# A minibinder against a START-like domain, swap by swap

The starting design is a 63-residue minibinder with three helices, and its target is a START-like domain-containing protein from Bacteroidota.

Target sequence: MPQQMKQFELEYVLQASQKVIFDRLSNPSGLSEWFADDVNQKGKVYTFIWDGSEQQAELITKKDNRLIRFHWLDSEDEDSYFEFKIEIDALTNDLSLIITDFADEDEIEESIELWDTQIAELKHVLGI

Starting binder sequence: QSAEARRLLARAEEAQRLFREYAPHFSARERRYFYVRLFRPSSDDQIRRAAQKMERLVERIRQ

A model of the two together, with the target as the first chain:
Amino acid sequence: MPQQMKQFELEYVLQASQKVIFDRLSNPSGLSEWFADDVNQKGKVYTFIWDGSEQQAELITKKDNRLIRFHWLDSEDEDSYFEFKIEIDALTNDLSLIITDFADEDEIEESIELWDTQIAELKHVLGI
Amino acid sequence: QSAEARRLLARAEEAQRLFREYAPHFSARERRYFYVRLFRPSSDDQIRRAAQKMERLVERIRQ
């Protein structure tokens, strides 16, 4: 059967400035603070290192301080991606981090728990 | 108990070793999952589930 993942979306309200948050979502050094042990970038290719294991993603779209989208190069679903987007509520000025990701349907709950854990680490690193 | 805690620790350490041995067979999402659950602070239940998942994936790879 063709490998086809399901798209899902998460929202996290964060109490930090847009630029501070986006740096940690887009800059290799910023991503290394919470998302992976180390992150390197050459051109459009980001290399994420987890306990010595390397994994590459292609930068698909970047809109400064607003959005960054990646595609895991090993994914069997060519249309899959993970994306960080920042939204500011016009009435409250609350900053929301919107995460879009893809997973097999039976792994979505696990993926949500994983994002919860990692966003908790991002908050810890930022002191929020 | 102490005995159960030691068994879980041993199981987790074996899962870490298996991660390092079999990492080239894992997807990006699997590598990220195992890293977060086995190499960063996690609850006993999270560690147990991750170790179980590692064991199942390795068994399938060995077939």

The binder's second helix makes most of the contact. Its R32 lies among target F35, W50, L114 and W115 and hydrogen-bonds to Q118, while binder Y33 and V36 also rest on target L114. Around this center, binder R20, R40, R49 and K53 form salt bridges with target D51, E121, E113 and the E107/E110 pair, respectively.

All structures and effects here are computed, and none has been confirmed by experiment. Each variant makes its swaps in the binder and is compared with the running best, initially the starting design.

## Variant 1

What does R29->F in the second helix do?

Prediction: Computed binding holds about steady, so the swap is not kept. The arginine only grazes the target, whereas the phenylalanine lies against target E107, E110, S111 and L114. Binder Y33 loses its packing on target E110 and L114, however, so the ring may simply trade one set of contacts for another.

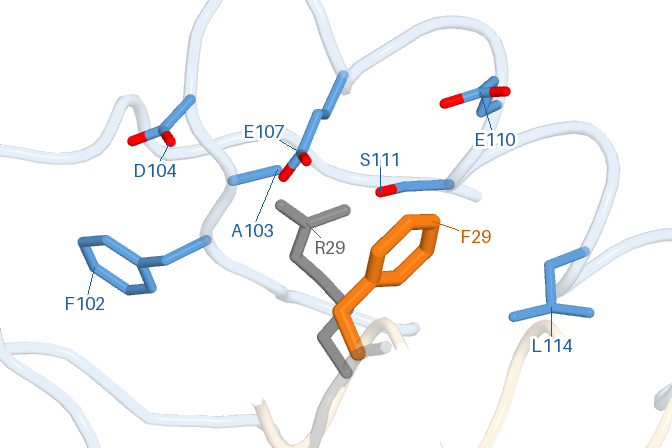
R29->F near target E107, E110, S111 and L114, with the old side chain gray, the new one orange and target residues blue. These views use one predicted model apiece and draw its polar contacts as dashes; a bond that most other predictions lack is treated as absent in the text.

## Variant 2

How does the design respond to F19->Y/Y33->L?

Prediction: Computed binding goes up, and this becomes the running best. In the first helix, Y19 keeps the ring's contact with target S53, and its hydroxyl allows a hydrogen bond to the backbone of target W50. The smaller L33 still covers target E110 and L114, and binder R37 and Q46 gain polar contacts with target E113. Either swap could be responsible.

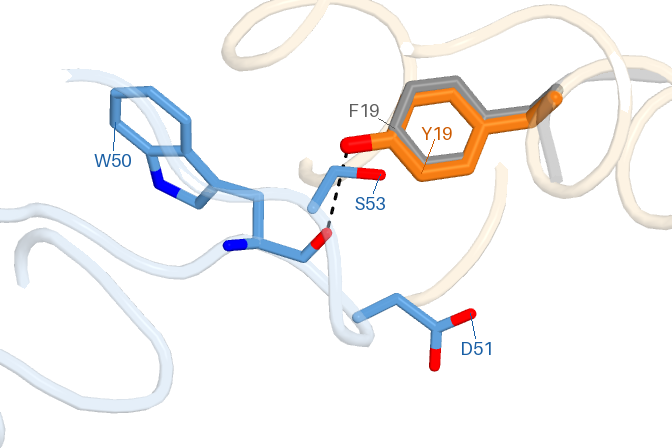
F19->Y beside target W50, D51 and S53.

## Variant 3

What follows from R20->E/R32->L?

Prediction: Computed binding drops sharply, and the pair is discarded. E20 gives up the salt bridge to target D51, whose negative charge it now shares. L32 still touches target W50 and Q118, but loses F35, L114, W115 and the hydrogen bond to Q118. Both losses could matter.

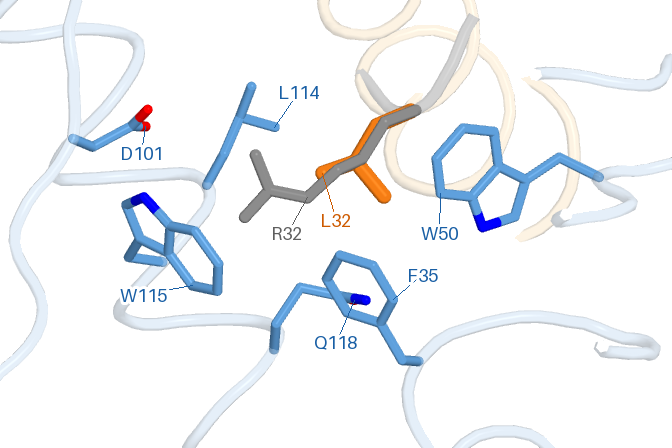
R32->L with target F35, W50, L114, W115 and Q118.

## Variant 4

What about R32->L alone?

Prediction: Computed binding again goes far down, so this swap is enough for a large loss and is not kept. Leucine packs against target F35, W50 and L114 but misses W115 and Q118. A short, branched side chain may fit this site poorly.

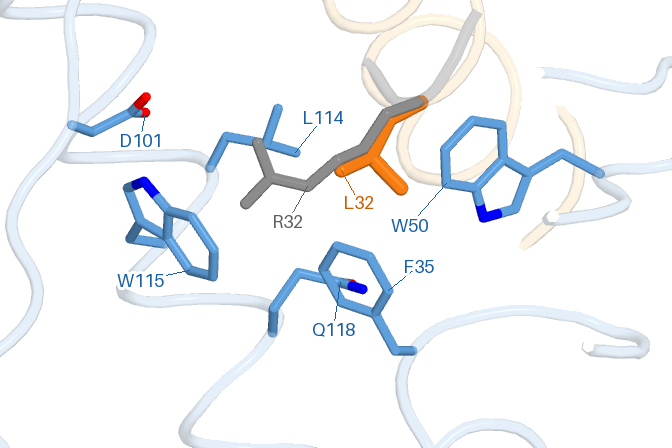
R32->L among target F35, W50, L114, W115 and Q118.

## Variant 5

How does R20->N/R32->K fare?

Prediction: A steep fall in computed binding rules the pair out. Lysine retains the positive charge, the hydrogen bond to target Q118 and most of the packing, though not that on W115. N20 merely brushes target D51, with no salt bridge. The swaps cannot be separated, but keeping that charge and hydrogen bond at position 32 does not protect this variant.

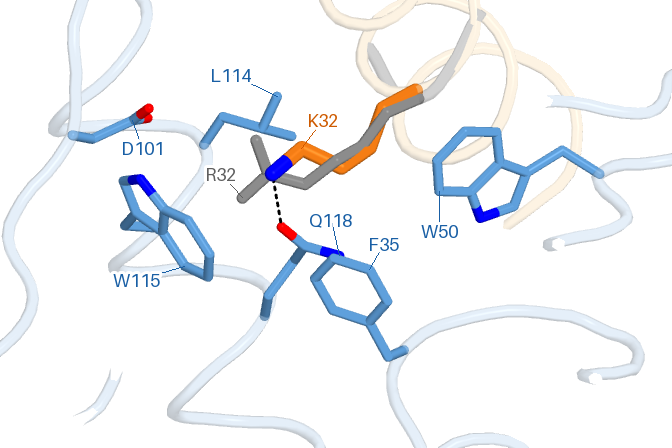
R32->K with target F35, W50, L114, W115 and Q118.

## Variant 6

What is the effect of R29->Y/R37->F?

Prediction: Computed binding rises, giving a new running best. Binder R29, which by now forms a salt bridge with target D101, gives way to a ring lying on target E107, E110, S111 and L114. The tyrosine also hydrogen-bonds to E110 and the S111 backbone.

Binder F37 replaces arginine's polar links to target E113 and T117 with packing on those residues and L114. Broad rings plausibly suit this face of the target helix, although neither swap can be credited alone.

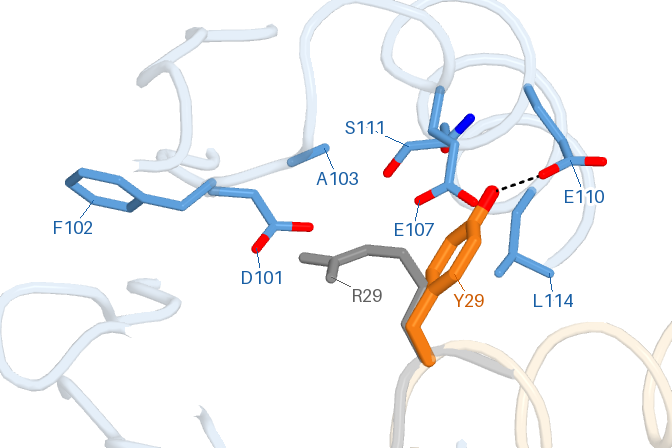
R29->Y near target D101, E107, E110, S111 and L114.

## Variant 7

Where does Y19->K/R32->E take the design?

Prediction: Computed binding goes down heavily, and both swaps are dropped. The binder can no longer be placed reliably, so its new contacts are unknown. The pair removes the ring beside target S53 and brings a negative charge to an acid-rich surface, either of which might be disruptive.

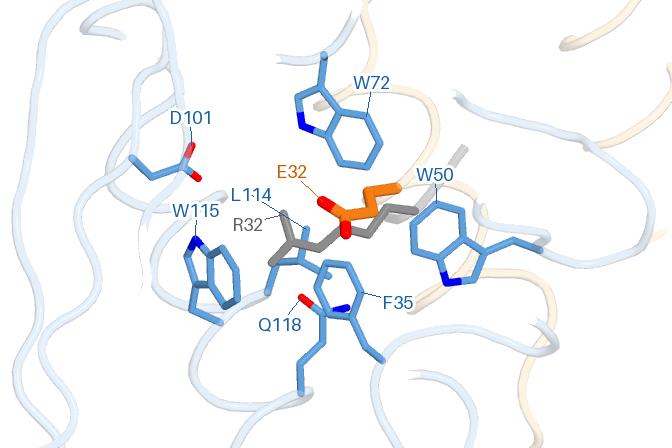
R32->E with target F35, W50, L114, W115 and Q118.

## Variant 8

What happens with F26->L/K53->W?

Prediction: The loss in computed binding is large, and the running best stands. Binder loop position 26 has little target contact with either side chain. In the third helix, W53 touches target E110 but cannot reproduce lysine's salt bridges to E107 and E110. Binder Y29 also loses its hydrogen bond to the target S111 backbone. The missing charge is a likely, though unproven, cause.

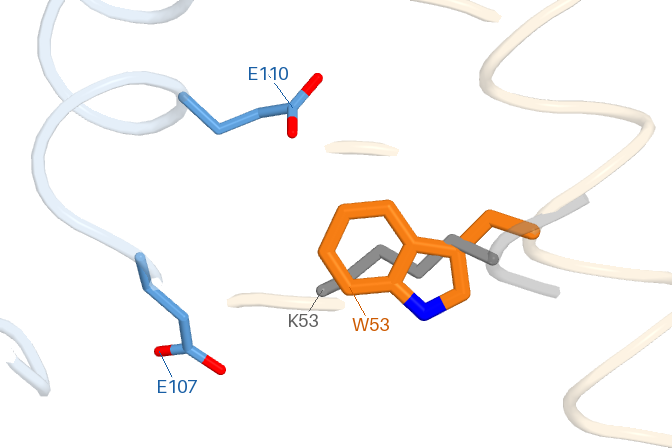
K53->W beside target E107 and E110.

## Variant 9

What does R32->M do?

Prediction: Computed binding is essentially unchanged, and R32 stays. Methionine packs on target F35, W50 and L114 without reaching W115 or Q118, so neither the charge nor the hydrogen bond seems indispensable. Leucine touches the same residues yet does much worse, which the contacts do not explain. Methionine's flexible, unbranched chain may fit more easily.

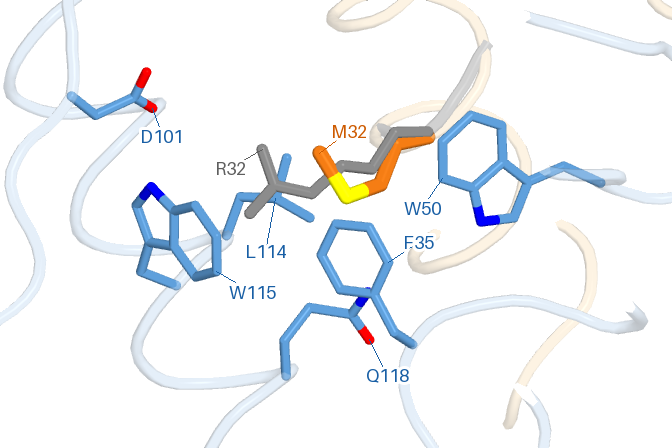
R32->M among target F35, W50, L114, W115 and Q118.

## Variant 10

How does the design respond to R31->Q?

Prediction: Computed binding goes up, and Q31 joins the running best. Glutamine still rests on target Q55 but gives up arginine's hydrogen bonds to Q55 and the E54 backbone. Meanwhile, binder Y19 gains packing on target W50, binder L33 returns to target L114, and the backbone of binder F26 hydrogen-bonds to target Q55. The shorter side chain may let its neighbors settle closer.

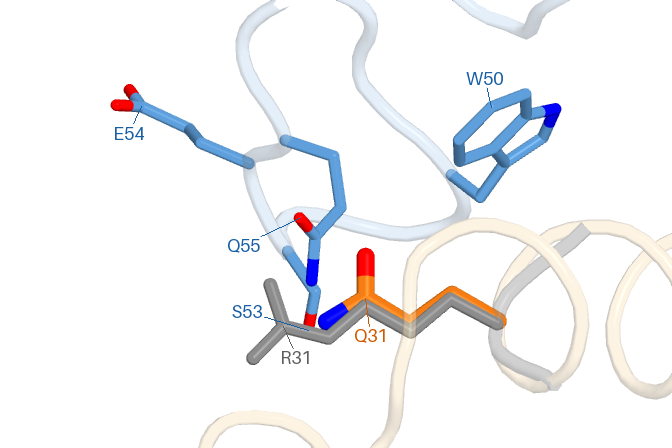
R31->Q beside target W50, S53, E54 and Q55.

## Variant 11

What follows from Q31->Y/K53->F?

Prediction: Computed binding plunges, so the pair is set aside. Y31 spreads over target W50, S53 and Q55, while binder Y19 loses W50. F53 has no lasting target contact, leaving the lysine's salt bridges unreplaced, and binder Y29 lets go of target E110. Crowding at 31, lost charge at 53 or both may be responsible.

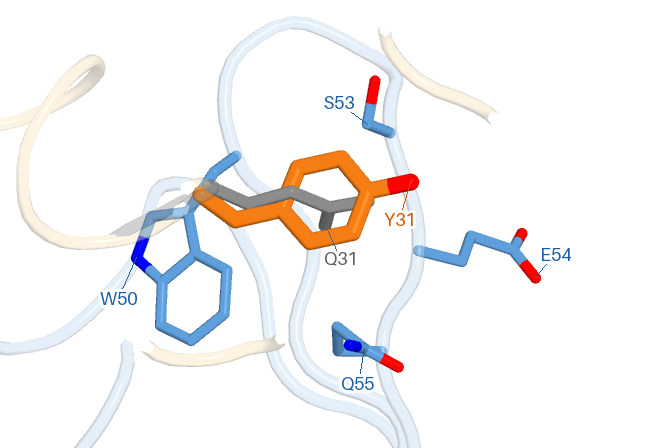
Q31->Y beside target W50, S53, E54 and Q55.

## Variant 12

How does L33->I/F39->M fare?

Prediction: Computed binding goes down, and neither swap is kept. I33 still touches target E110 and L114, and M39 still touches target D51, so the local contacts offer no explanation. Elsewhere, binder Y19 loses its packing on target W50 and S53, hinting at a shift in fit.

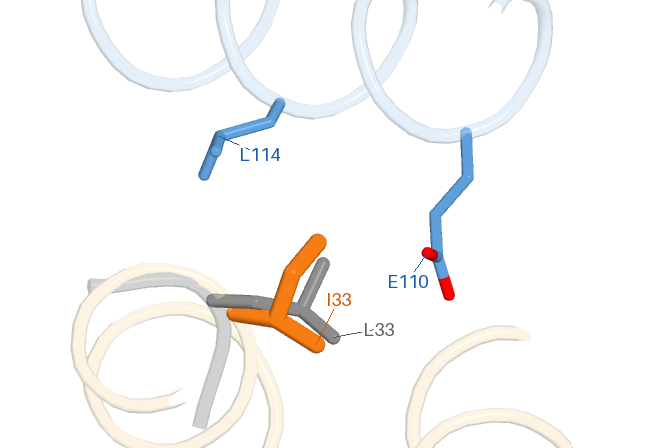
L33->I beside target E110 and L114.

## Variant 13

What is the effect of Y29->F/F39->N?

Prediction: The pair lowers computed binding and is dropped. F29 remains packed on the target helix but lacks the hydroxyl, and loses the hydrogen bonds to target E110 and S111. N39 gains a hydrogen bond to target D51, while binder R20 loses its salt bridge there. Either swap could account for the decline.

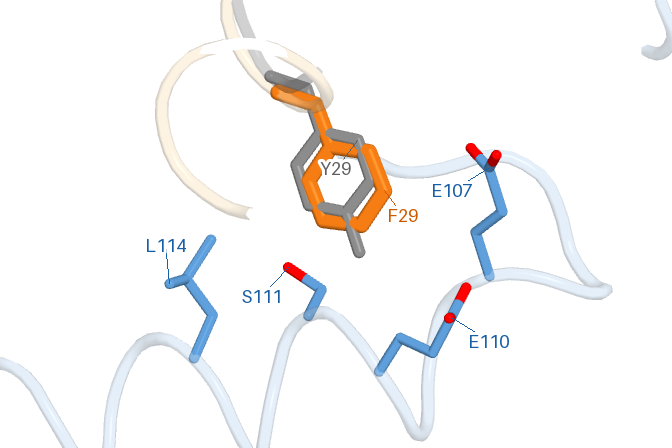
Y29->F with target E107, E110, S111 and L114.

## Variant 14

What happens with V36->N/F39->N?

Prediction: Computed binding declines, leaving the running best in place. N36 keeps target L114 and Q118 but loses T117, and this time N39 makes no stable contact. A polar amide probably suits the greasy L114 less than valine does, though the ring at 39 is gone too.

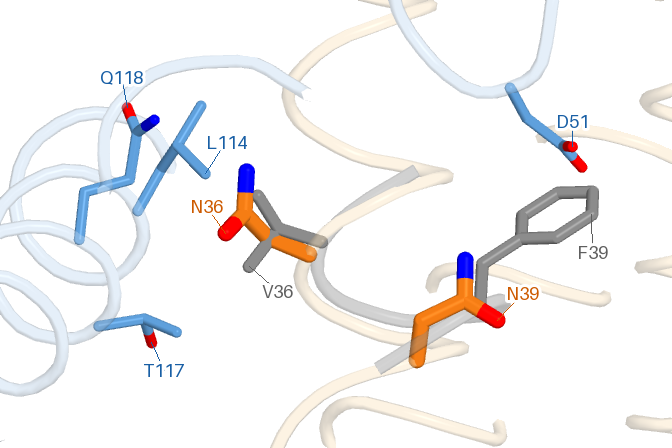
V36->N/F39->N with target D51, L114, T117 and Q118.

## Variant 15

What does Q46->N in the third helix do?

Prediction: Computed binding stays about level, and Q46 is retained. The shorter amide still touches and hydrogen-bonds to target E113, which may explain the tolerance. Binder R49 trades its salt bridge with that residue for packing on target E110.

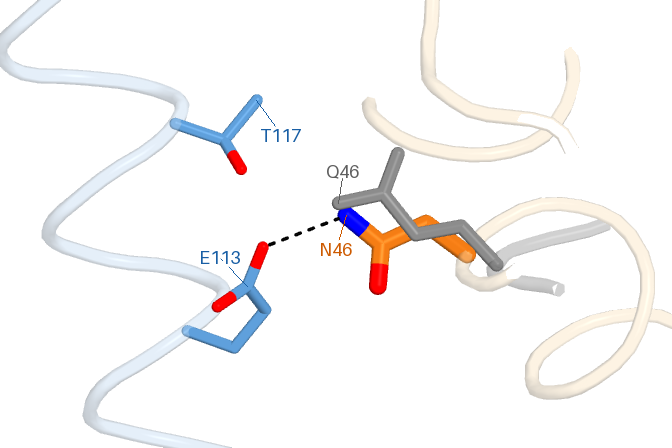
Q46->N beside target E113 and T117.

## Variant 16

Where does F39->D take the design?

Prediction: Computed binding goes down, and F39 stays. The ring rests on target D51, whereas aspartate finds no lasting partner. Like charges may repel, but neutral replacements also appear in variants that decline, so losing the ring may be the common cause.

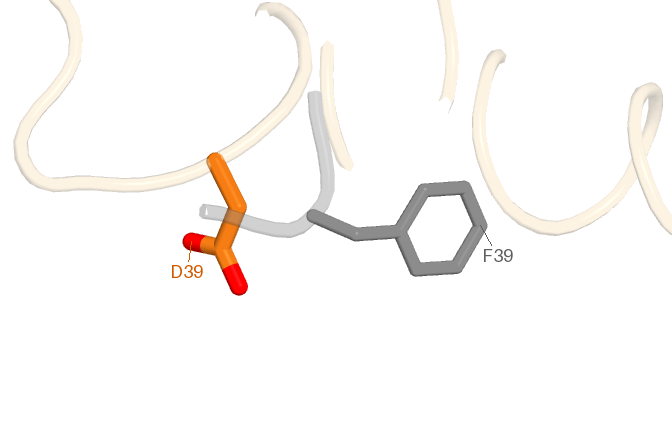
F39->D, with the old binder laid onto the new pose and no target residue close enough to draw.

## The final design

The best design overall is variant 10, which carries F19->Y/R29->Y/R31->Q/Y33->L/R37->F. Its computed binding is far above that of the start, and its interface is predicted with confidence.

Final binder sequence: QSAEARRLLARAEEAQRLYREYAPHFSAYEQRLFYVFLFRPSSDDQIRRAAQKMERLVERIRQ

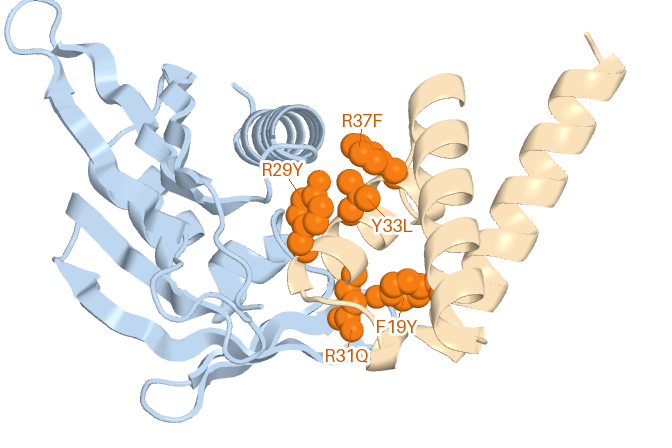
The final complex, with the target pale blue, the binder pale orange and side chains that differ from the start as orange spheres.

## What this target wants from a binder

At the center, the predictions favor arginine at binder position 32, against target F35, W50, L114 and W115. Methionine is tolerated there, but leucine is costly. Along the target helix from E110 to Q118, they favor binder Y29, L33, V36 and F37: nonpolar packing around target L114, plus a hydroxyl for hydrogen bonding. Support for these residues comes mostly from paired swaps.

Near target W50 to Q55, the predictions favor tyrosine at binder position 19, glutamine over arginine at 31, and phenylalanine at 39. At the acidic rim, they favor keeping binder R20 and K53, though neither is replaced alone, and either amide serves at 46.

The changes to avoid on this evidence are acidic side chains facing target D51, aromatic rings in place of binder K53, and polar replacements for binder V36 or F39. Touching more of the target with one side chain is no guarantee of better computed binding, since its neighbors may lose their hold.